Client: What is the starting design, and how does it sit?

Consultant: It is an 88-residue minibinder against an Rrf2 family transcriptional regulator from Phototrophicus methaneseepsis. Every structure and binding outcome here is computed, not measured.

The target sequence: MSPFAELLISQIVEIQHRTGRPARSSTLSNHLNMAPRTIRWHLHNLENAGLLARPAGPKSGYAIARVH

The starting binder: MTEREAMEKIYEIAKEYKRTRSLSERQKEEVTEYALELAEFIPDDDDDDNENELSIALGGASDAAANGEFLNDLGLEYFYNYFKRALQ

Predicted structure:
């Protein structure tokens, strides 16, 4: 996993811990000062890899995917 | 080039990729450049409701260019799926 993917995951964990809610792509874009479509691209890659999920549906924020 | 021309050029390369599962380095470079040109016509906002195959693929092209790379297979799949519906 790339250093940027690790950073993105750590930010998602921090946001969820602080707010109690999954991390929205807009929140991450603002925190990392990166283009929204670039953030969405990385989030989709991590979701496709099974590392992230959108527990409240496709228009919700991202959370770490649960492993059983 | 025009927005339509960029879309059509990307779609032709994406169709070739789906047919052969192989692109030359020149084709990968060209599709990335066409995607960057297309991105200039399409606003990049932070509204999560604008998430579709096109916006995701444009993000993939921008990320690849920022890293000195070319659009990958996932990005080509997104362009193909979107343009298959949009361009007939």
């Amino acid at each position: 996993m790339s250093p940027f993917a690790e950073l993105l995951i750590s930010q998602i964990v921090e946001i969820q811990h602080r707010t109690g809610r999954p991390a929205r792509s807009s929140t991450l874009s603002n925190h990392l000062n990166m283009a929204p479509r670039t953030i969405r691209w990385h989030l989709h890659n991590l979701e496709n890899a099974g590392l992230l999920a959108r527990p409240a549906g496709p228009k919700s924020g991202y959370a770490i995917a649960r492993v059983h | 080039m025009t927005e339509r021309e960029a879309m059509e050029k990307i779609y032709e390369i994406a169709k070739e990729y789906k047919r052969t599962r192989s692109l030359s380095e020149r084709q990968k470079e060209e599709v990335t450049e066409y995607a960057l040109e297309l991105a200039e016509f399409i606003p990049d906002d932070d509204d999560d409701d604008n998430e579709n195959e096109l916006s995701i693929a444009l993000g993939g092209a921008s990320d690849a260019a920022a890293n000195g790379e070319f659009l990958n297979d996932l990005g080509l799949e997104y362009f193909y799926n979107y343009f298959k519906r949009a361009l007939q």

An acidic binder loop runs past the target's Arg24, Arg37, Arg40 and Arg54, forming salt bridges. The binder's third and fourth helices rest against the target's Trp41.

Client: In the first step, do aspartate in place of the binder's Glu51 and valine in place of Ile56 strengthen or weaken the complex?

Consultant: They strengthen it, as predicted, and both are kept. Loop residue Asp51 no longer packs against the target's His44, but retains that hydrogen bond and the Arg54 salt bridge. Val56, in the third helix, still rests on the target's Trp41 and His44. Shorter side chains may let the loop settle, since it gains hydrogen bonds to the target's Ser26 and Asn30.

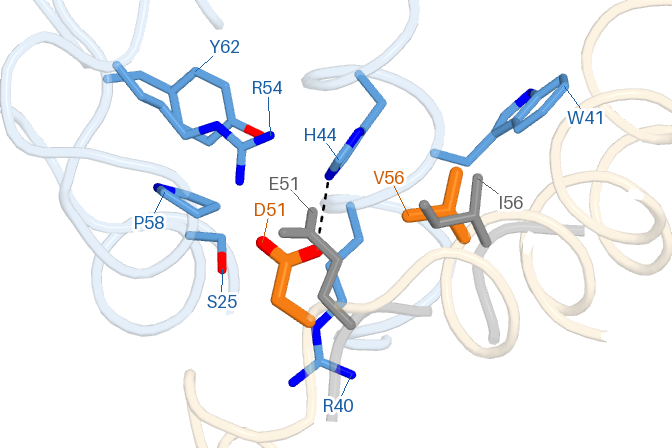
Aspartate at 51 and valine at 56 near the target's Arg40, Trp41, His44 and Arg54, with old side chains gray, new ones orange and target residues blue. Dashes in these pictures mark polar contacts in a single prediction; some don't hold up in repeat predictions, and the text doesn't count them.

Client: Would glutamine in place of Ala39, with asparagine in place of Asp51, be preferred over the best design so far?

Consultant: No, predicted binding is far worse, with no reliable placement. Asparagine lacks the charge to pair with the target's Arg54, while glutamine adds bulk near its Arg37. Either could be responsible.

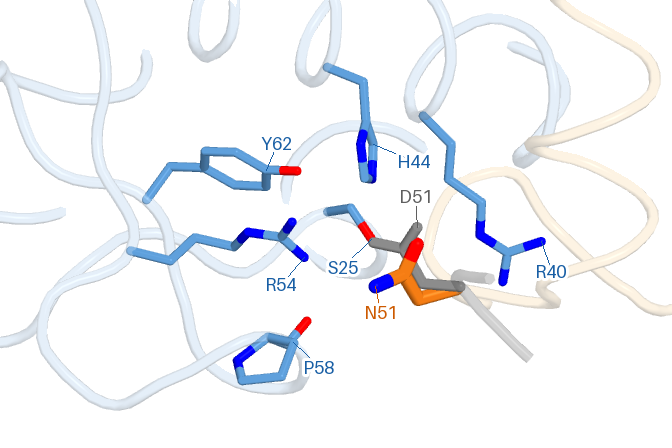
Asparagine at 51, overlaid on the earlier pose, near the target's Arg40, His44 and Arg54.

Client: With aspartate in place of Ser55 and isoleucine in place of Leu58, how well does it bind?

Consultant: Less well, by prediction. Ile58 touches the target's Arg37 as leucine does. Asp55 trades serine's hydrogen bond to the target's Arg40 for salt bridges to both arginines, but the binder's Asp44 loses its bridge to Arg37. The two acids may compete.

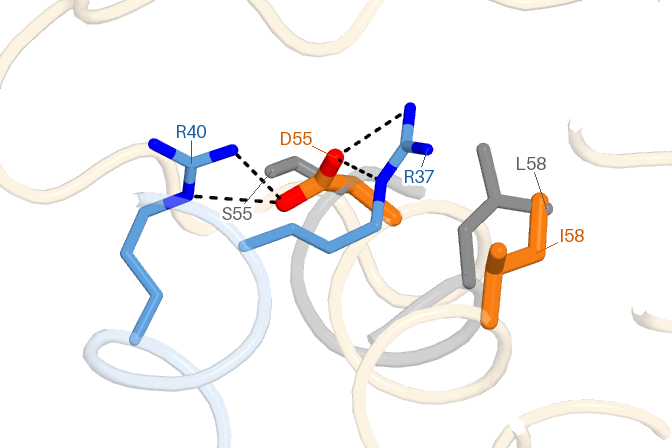
Aspartate at 55 and isoleucine at 58 beside the target's Arg37 and Arg40.

Client: Does asparagine in place of Lys18 strengthen or weaken the complex?

Consultant: Neither, in the model, so lysine stays. This first-helix position has no lasting target contact with either residue.

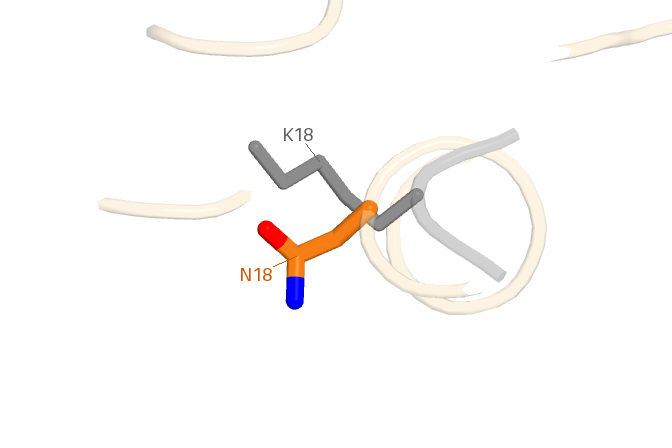
Asparagine at 18, with no target residue close enough to draw.

Client: Would isoleucine in place of Thr32, with asparagine in place of Asp47, be preferred?

Consultant: Yes, predicted binding is far better, and both carry forward. Position 32, in the second helix, stays clear of the target, and 47 keeps its backbone hydrogen bond to the target's Arg40, so their own contacts don't explain the gain. Elsewhere, the binder's Leu71 meets the target's Trp41, Leu74 leaves that ring, and Asn72 hydrogen-bonds to the target's Asn45.

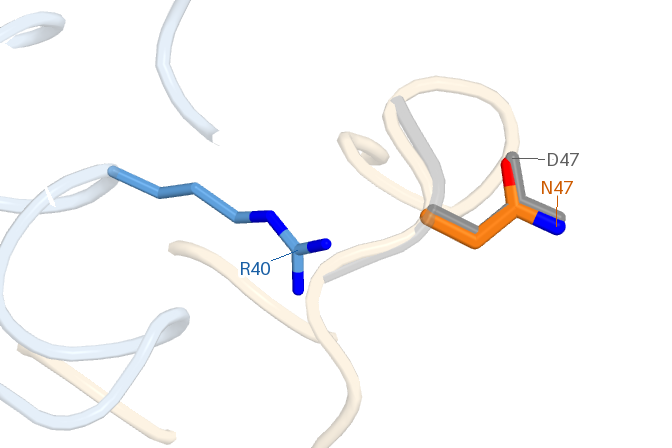
Asparagine at 47 beside the target's Arg40.

Client: After aspartate in place of Asn47 and glutamine in place of Leu74, how well does it bind?

Consultant: Probably far less well, the model says. Leu74, in the fourth helix, lies against the target's His44, Asn45 and Asn48, whereas polar glutamine only grazes Asn48. Position 47 also loses its bond to the target's Arg40, although aspartate makes that bond in an earlier design.

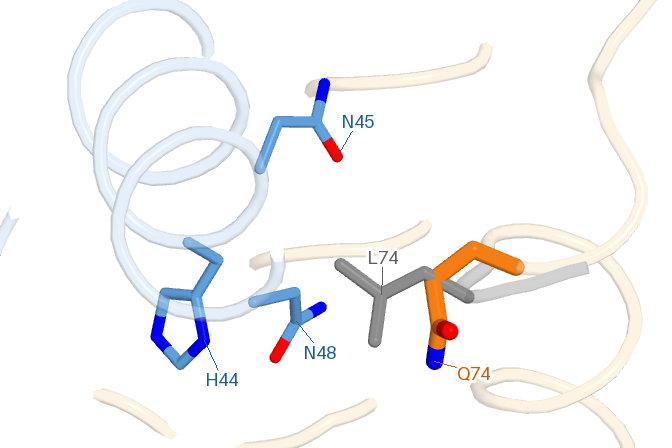
Glutamine at 74 near the target's His44, Asn45 and Asn48.

Client: Do glycine in place of Asp44 and threonine in place of Tyr78 strengthen or weaken the complex?

Consultant: They greatly weaken it in the prediction, leaving no trustworthy pose. Asp44 nestles against the target's Pro36 and bridges to Arg37 and Arg40, which glycine has no side chain to do. Tyr78 packs against and hydrogen-bonds to the target's His44, perhaps beyond threonine's reach.

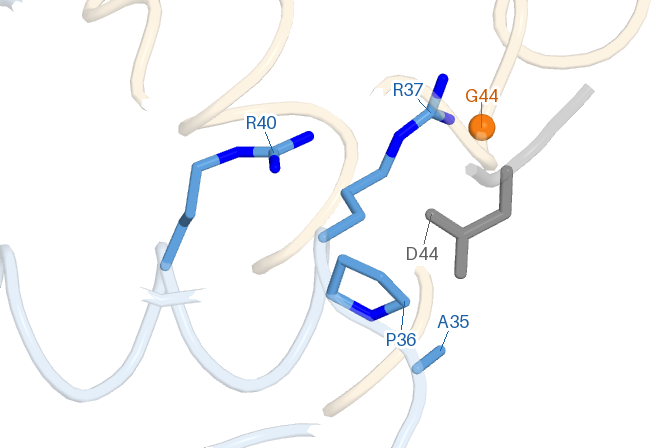
Glycine at 44 near the target's Pro36, Arg37 and Arg40.

Client: Would arginine in place of Asp45, with asparagine in place of Tyr78, be preferred?

Consultant: No, the best design so far is predicted to bind far better, and the variant's position is uncertain. The backbone of Asp45 bonds to the target's Arg40, which could repel another arginine. Losing the tyrosine ring may also contribute.

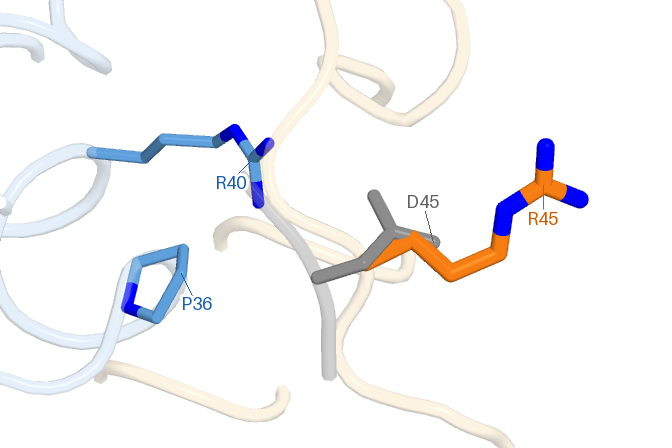
Arginine at 45 near the target's Pro36 and Arg40.

Client: With alanine in place of Glu33 and aspartate in place of Ser55, how well does it bind?

Consultant: Far less well, by prediction. Position 33 makes no stable target contact either way. Asp55 again pairs with the target's Arg37 and Arg40, while the binder's Asp44 loses its Arg37 bridge and Asn47 its Arg40 bond. The new contacts seem to displace existing ones.

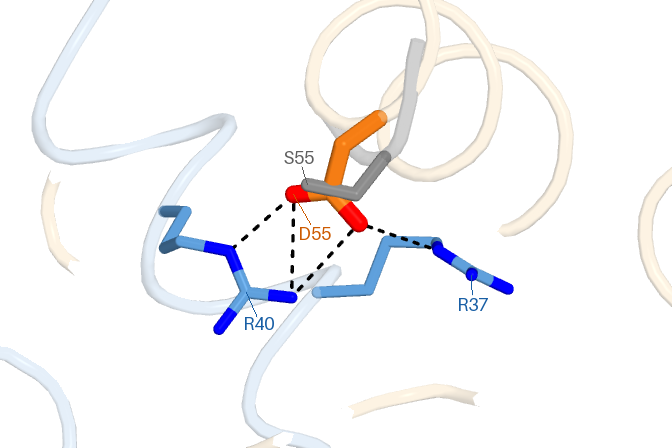
Aspartate at 55 beside the target's Arg37 and Arg40.

Client: Does aspartate in place of Ala39 strengthen or weaken the complex?

Consultant: It weakens the modelled complex. This second-helix position goes from brushing the target's Arg37 to forming a salt bridge with it. However, the binder's Ser55 comes off that arginine and Asp46 loses its bond to the target's Asn30, perhaps outweighing the gain.

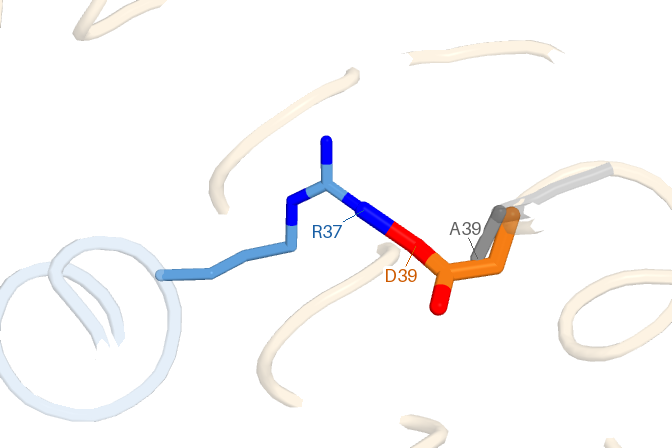
Aspartate at 39 beside the target's Arg37.

Client: Would tyrosine in place of Asp48, with phenylalanine in place of Leu74, be preferred?

Consultant: No, expected binding is worse. Phe74 keeps leucine's contacts and adds the target's Trp41. Tyr48 leans on the target's Lys59, giving up aspartate's salt bridge to Arg24 and hydrogen bonds to Ser26. That looks the likelier cost, though neither mutation appears alone.

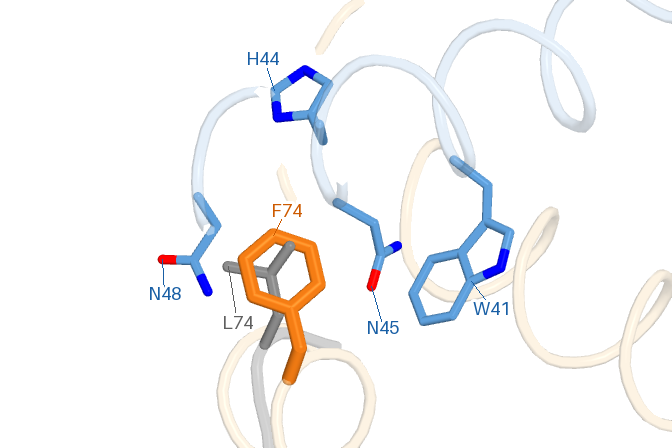
Phenylalanine at 74 near the target's Trp41, His44, Asn45 and Asn48.

Client: After serine in place of Val56 and glutamate in place of Gly59, how well does it bind?

Consultant: Probably far less well, with no dependable pose predicted. Serine removes the nonpolar surface that valine presents to the target's Arg40, Trp41 and His44. Glutamate may crowd the spot where glycine skims the target's Arg37 and Trp41.

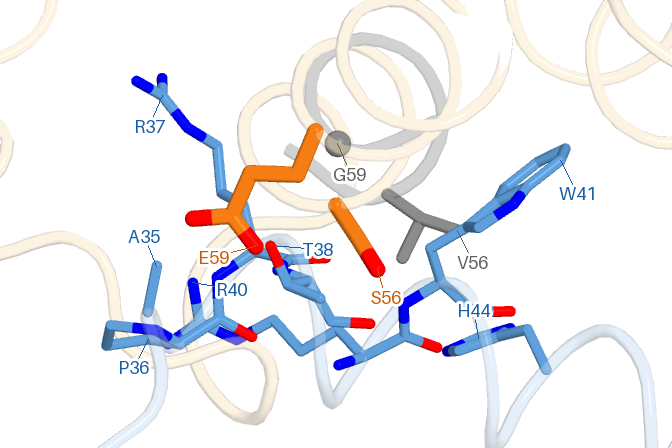
Serine at 56 and glutamate at 59, overlaid on the earlier pose, near the target's Arg37, Arg40, Trp41 and His44.

Client: Do glutamate in place of Asn47 and asparagine in place of Leu74 strengthen or weaken the complex?

Consultant: The predicted complex is much weaker. Glu47 loses the backbone bond to the target's Arg40, and Asn74 makes only glancing contact where leucine packs. An acid at 47 again comes with a polar residue at 74, so their effects cannot be separated.

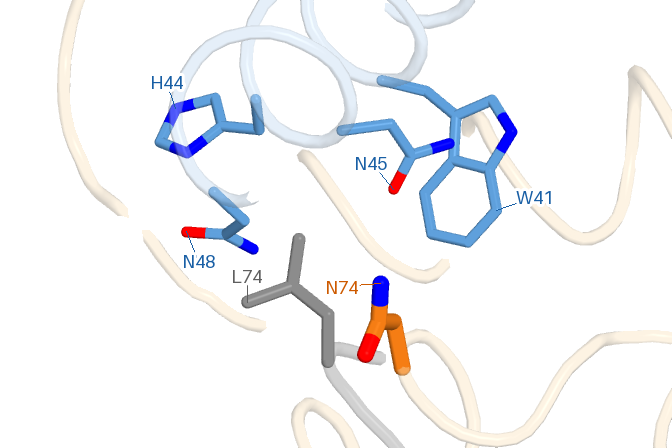
Asparagine at 74 near the target's Trp41, His44, Asn45 and Asn48.

Client: Would aspartate in place of Ser55, with isoleucine in place of Val56, be preferred?

Consultant: No, computed binding is far worse. Ile56 keeps the target's Trp41 and His44 but loses Arg40. Asp55 bridges to the target's Arg37 and Arg40, again with the loss of Asp44's bridge to Arg37. That recurrence alongside different mutations supports competition between these binder acids.

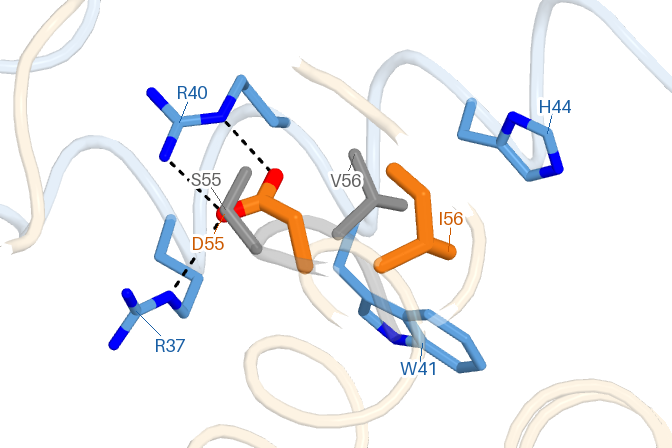
Aspartate at 55 and isoleucine at 56 near the target's Arg37, Arg40, Trp41 and His44.

Client: With proline in place of Asp44 and aspartate in place of Leu71, how well does it bind?

Consultant: Far less well, according to the model, which cannot place it with confidence. Proline cannot form salt bridges and restricts the loop's backbone. Aspartate puts a charge where leucine covers the target's Trp41. Both could hurt.

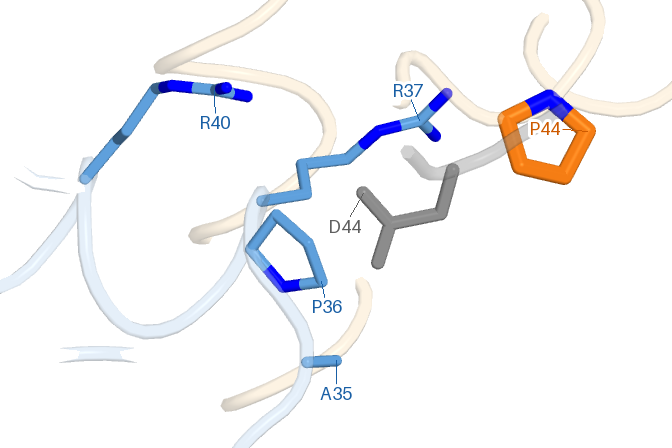
Proline at 44 near the target's Pro36, Arg37 and Arg40.

Client: Do arginine in place of Asp44 and glutamine in place of Asp49 strengthen or weaken the complex?

Consultant: They sharply weaken the predicted complex. Gln49 gains a backbone hydrogen bond to the target's Lys59, but Arg44 loses both salt bridges and scarcely reaches the target's Arg37. Reversing the charge beside two arginines is the likelier cause.

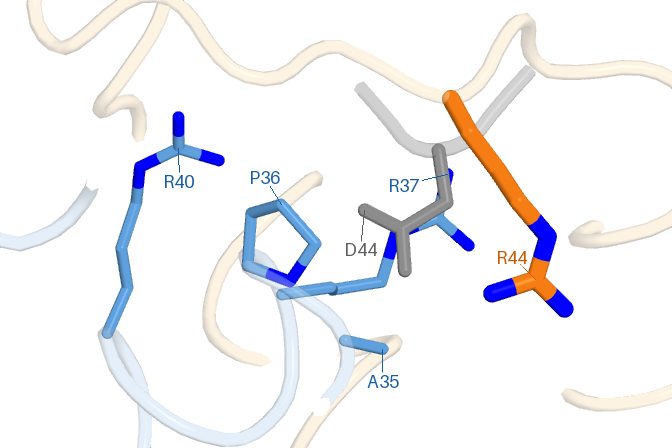
Arginine at 44 near the target's Pro36, Arg37 and Arg40.

Client: Would glutamate in place of Asp49 be preferred?

Consultant: Yes, it is predicted to bind better, and it is kept. Aspartate hardly meets the target's Lys59, whereas Glu49 hydrogen-bonds to it through the binder's backbone. The binder's Asp51 also bridges to the target's Arg54, and Ser55 bonds to its Arg40. The longer side chain may help seat the loop.

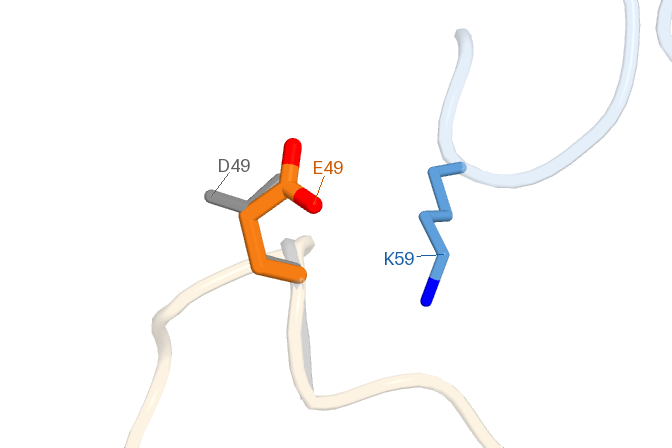
Glutamate at 49 beside the target's Lys59.

Client: After arginine in place of Ile42, how well does it bind?

Consultant: About as well, by prediction, so isoleucine stays. This loop position bonds to the target's Arg37 through its backbone, which either residue can supply.

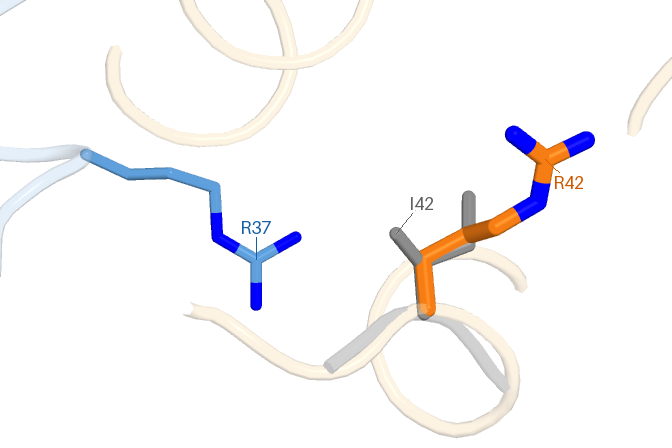
Arginine at 42 beside the target's Arg37.

Client: Do proline in place of Asp44 and methionine in place of Ser55 strengthen or weaken the complex?

Consultant: They weaken it greatly in the model. Pro44 only brushes the target's Arg37, and Met55 loses serine's contacts with both Arg37 and Arg40. The binder's Ile42 also lets go of Arg37, suggesting the loop has lost its anchor.

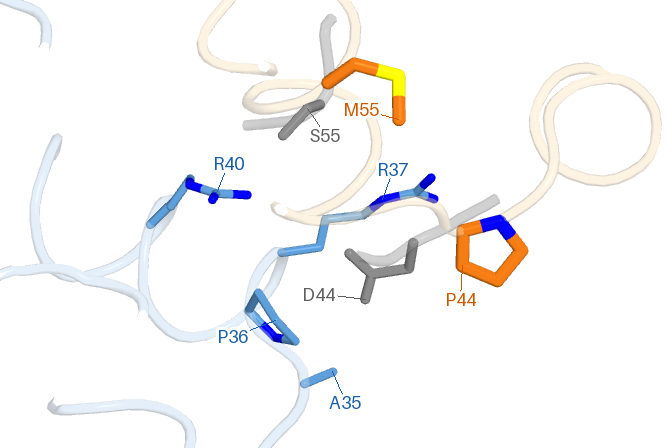
Proline at 44 and methionine at 55 near the target's Pro36, Arg37 and Arg40.

Client: Which design is best overall?

Consultant: The one carrying Ile32, Asn47, Glu49, Asp51 and Val56. Its modelled interface is confident, and its predicted binding far better than the start's.

Its sequence: MTEREAMEKIYEIAKEYKRTRSLSERQKEEVIEYALELAEFIPDDDNDENDNELSVALGGASDAAANGEFLNDLGLEYFYNYFKRALQ

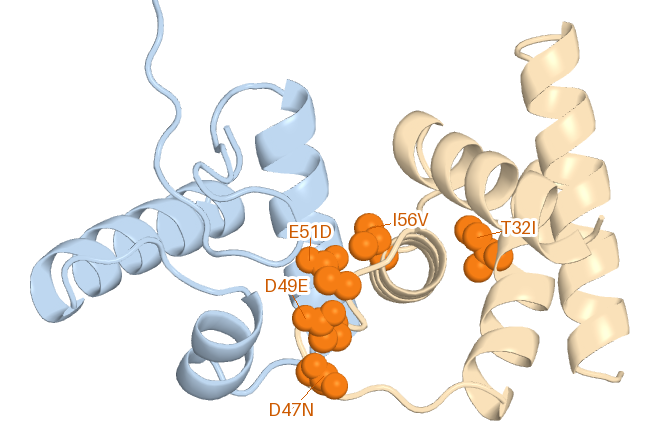
The final complex, target pale blue and binder pale orange, with side chains that differ from the start as orange spheres.

Client: What does this target want from a binder?

Consultant: The predictions favor precisely placed loop acids: Asp44 facing the target's Arg37 and Arg40, Asp48 facing its Arg24 and Ser26, Asp51 facing its Arg54, and glutamate at 49 near its Lys59. They favor nonpolar Val56, Leu71 and Leu74 against the target's surface around Trp41 and His44, with Tyr78 on His44, small Ser55 and neutral Asn47.

They disfavor extra acids at 39 or 55, replacing Asp44, and polar residues at 56, 71 or 74. Most of that evidence comes from paired mutations, so individual roles remain inferences. Above all, a new salt bridge seems a poor trade when it disturbs the loop's existing contacts.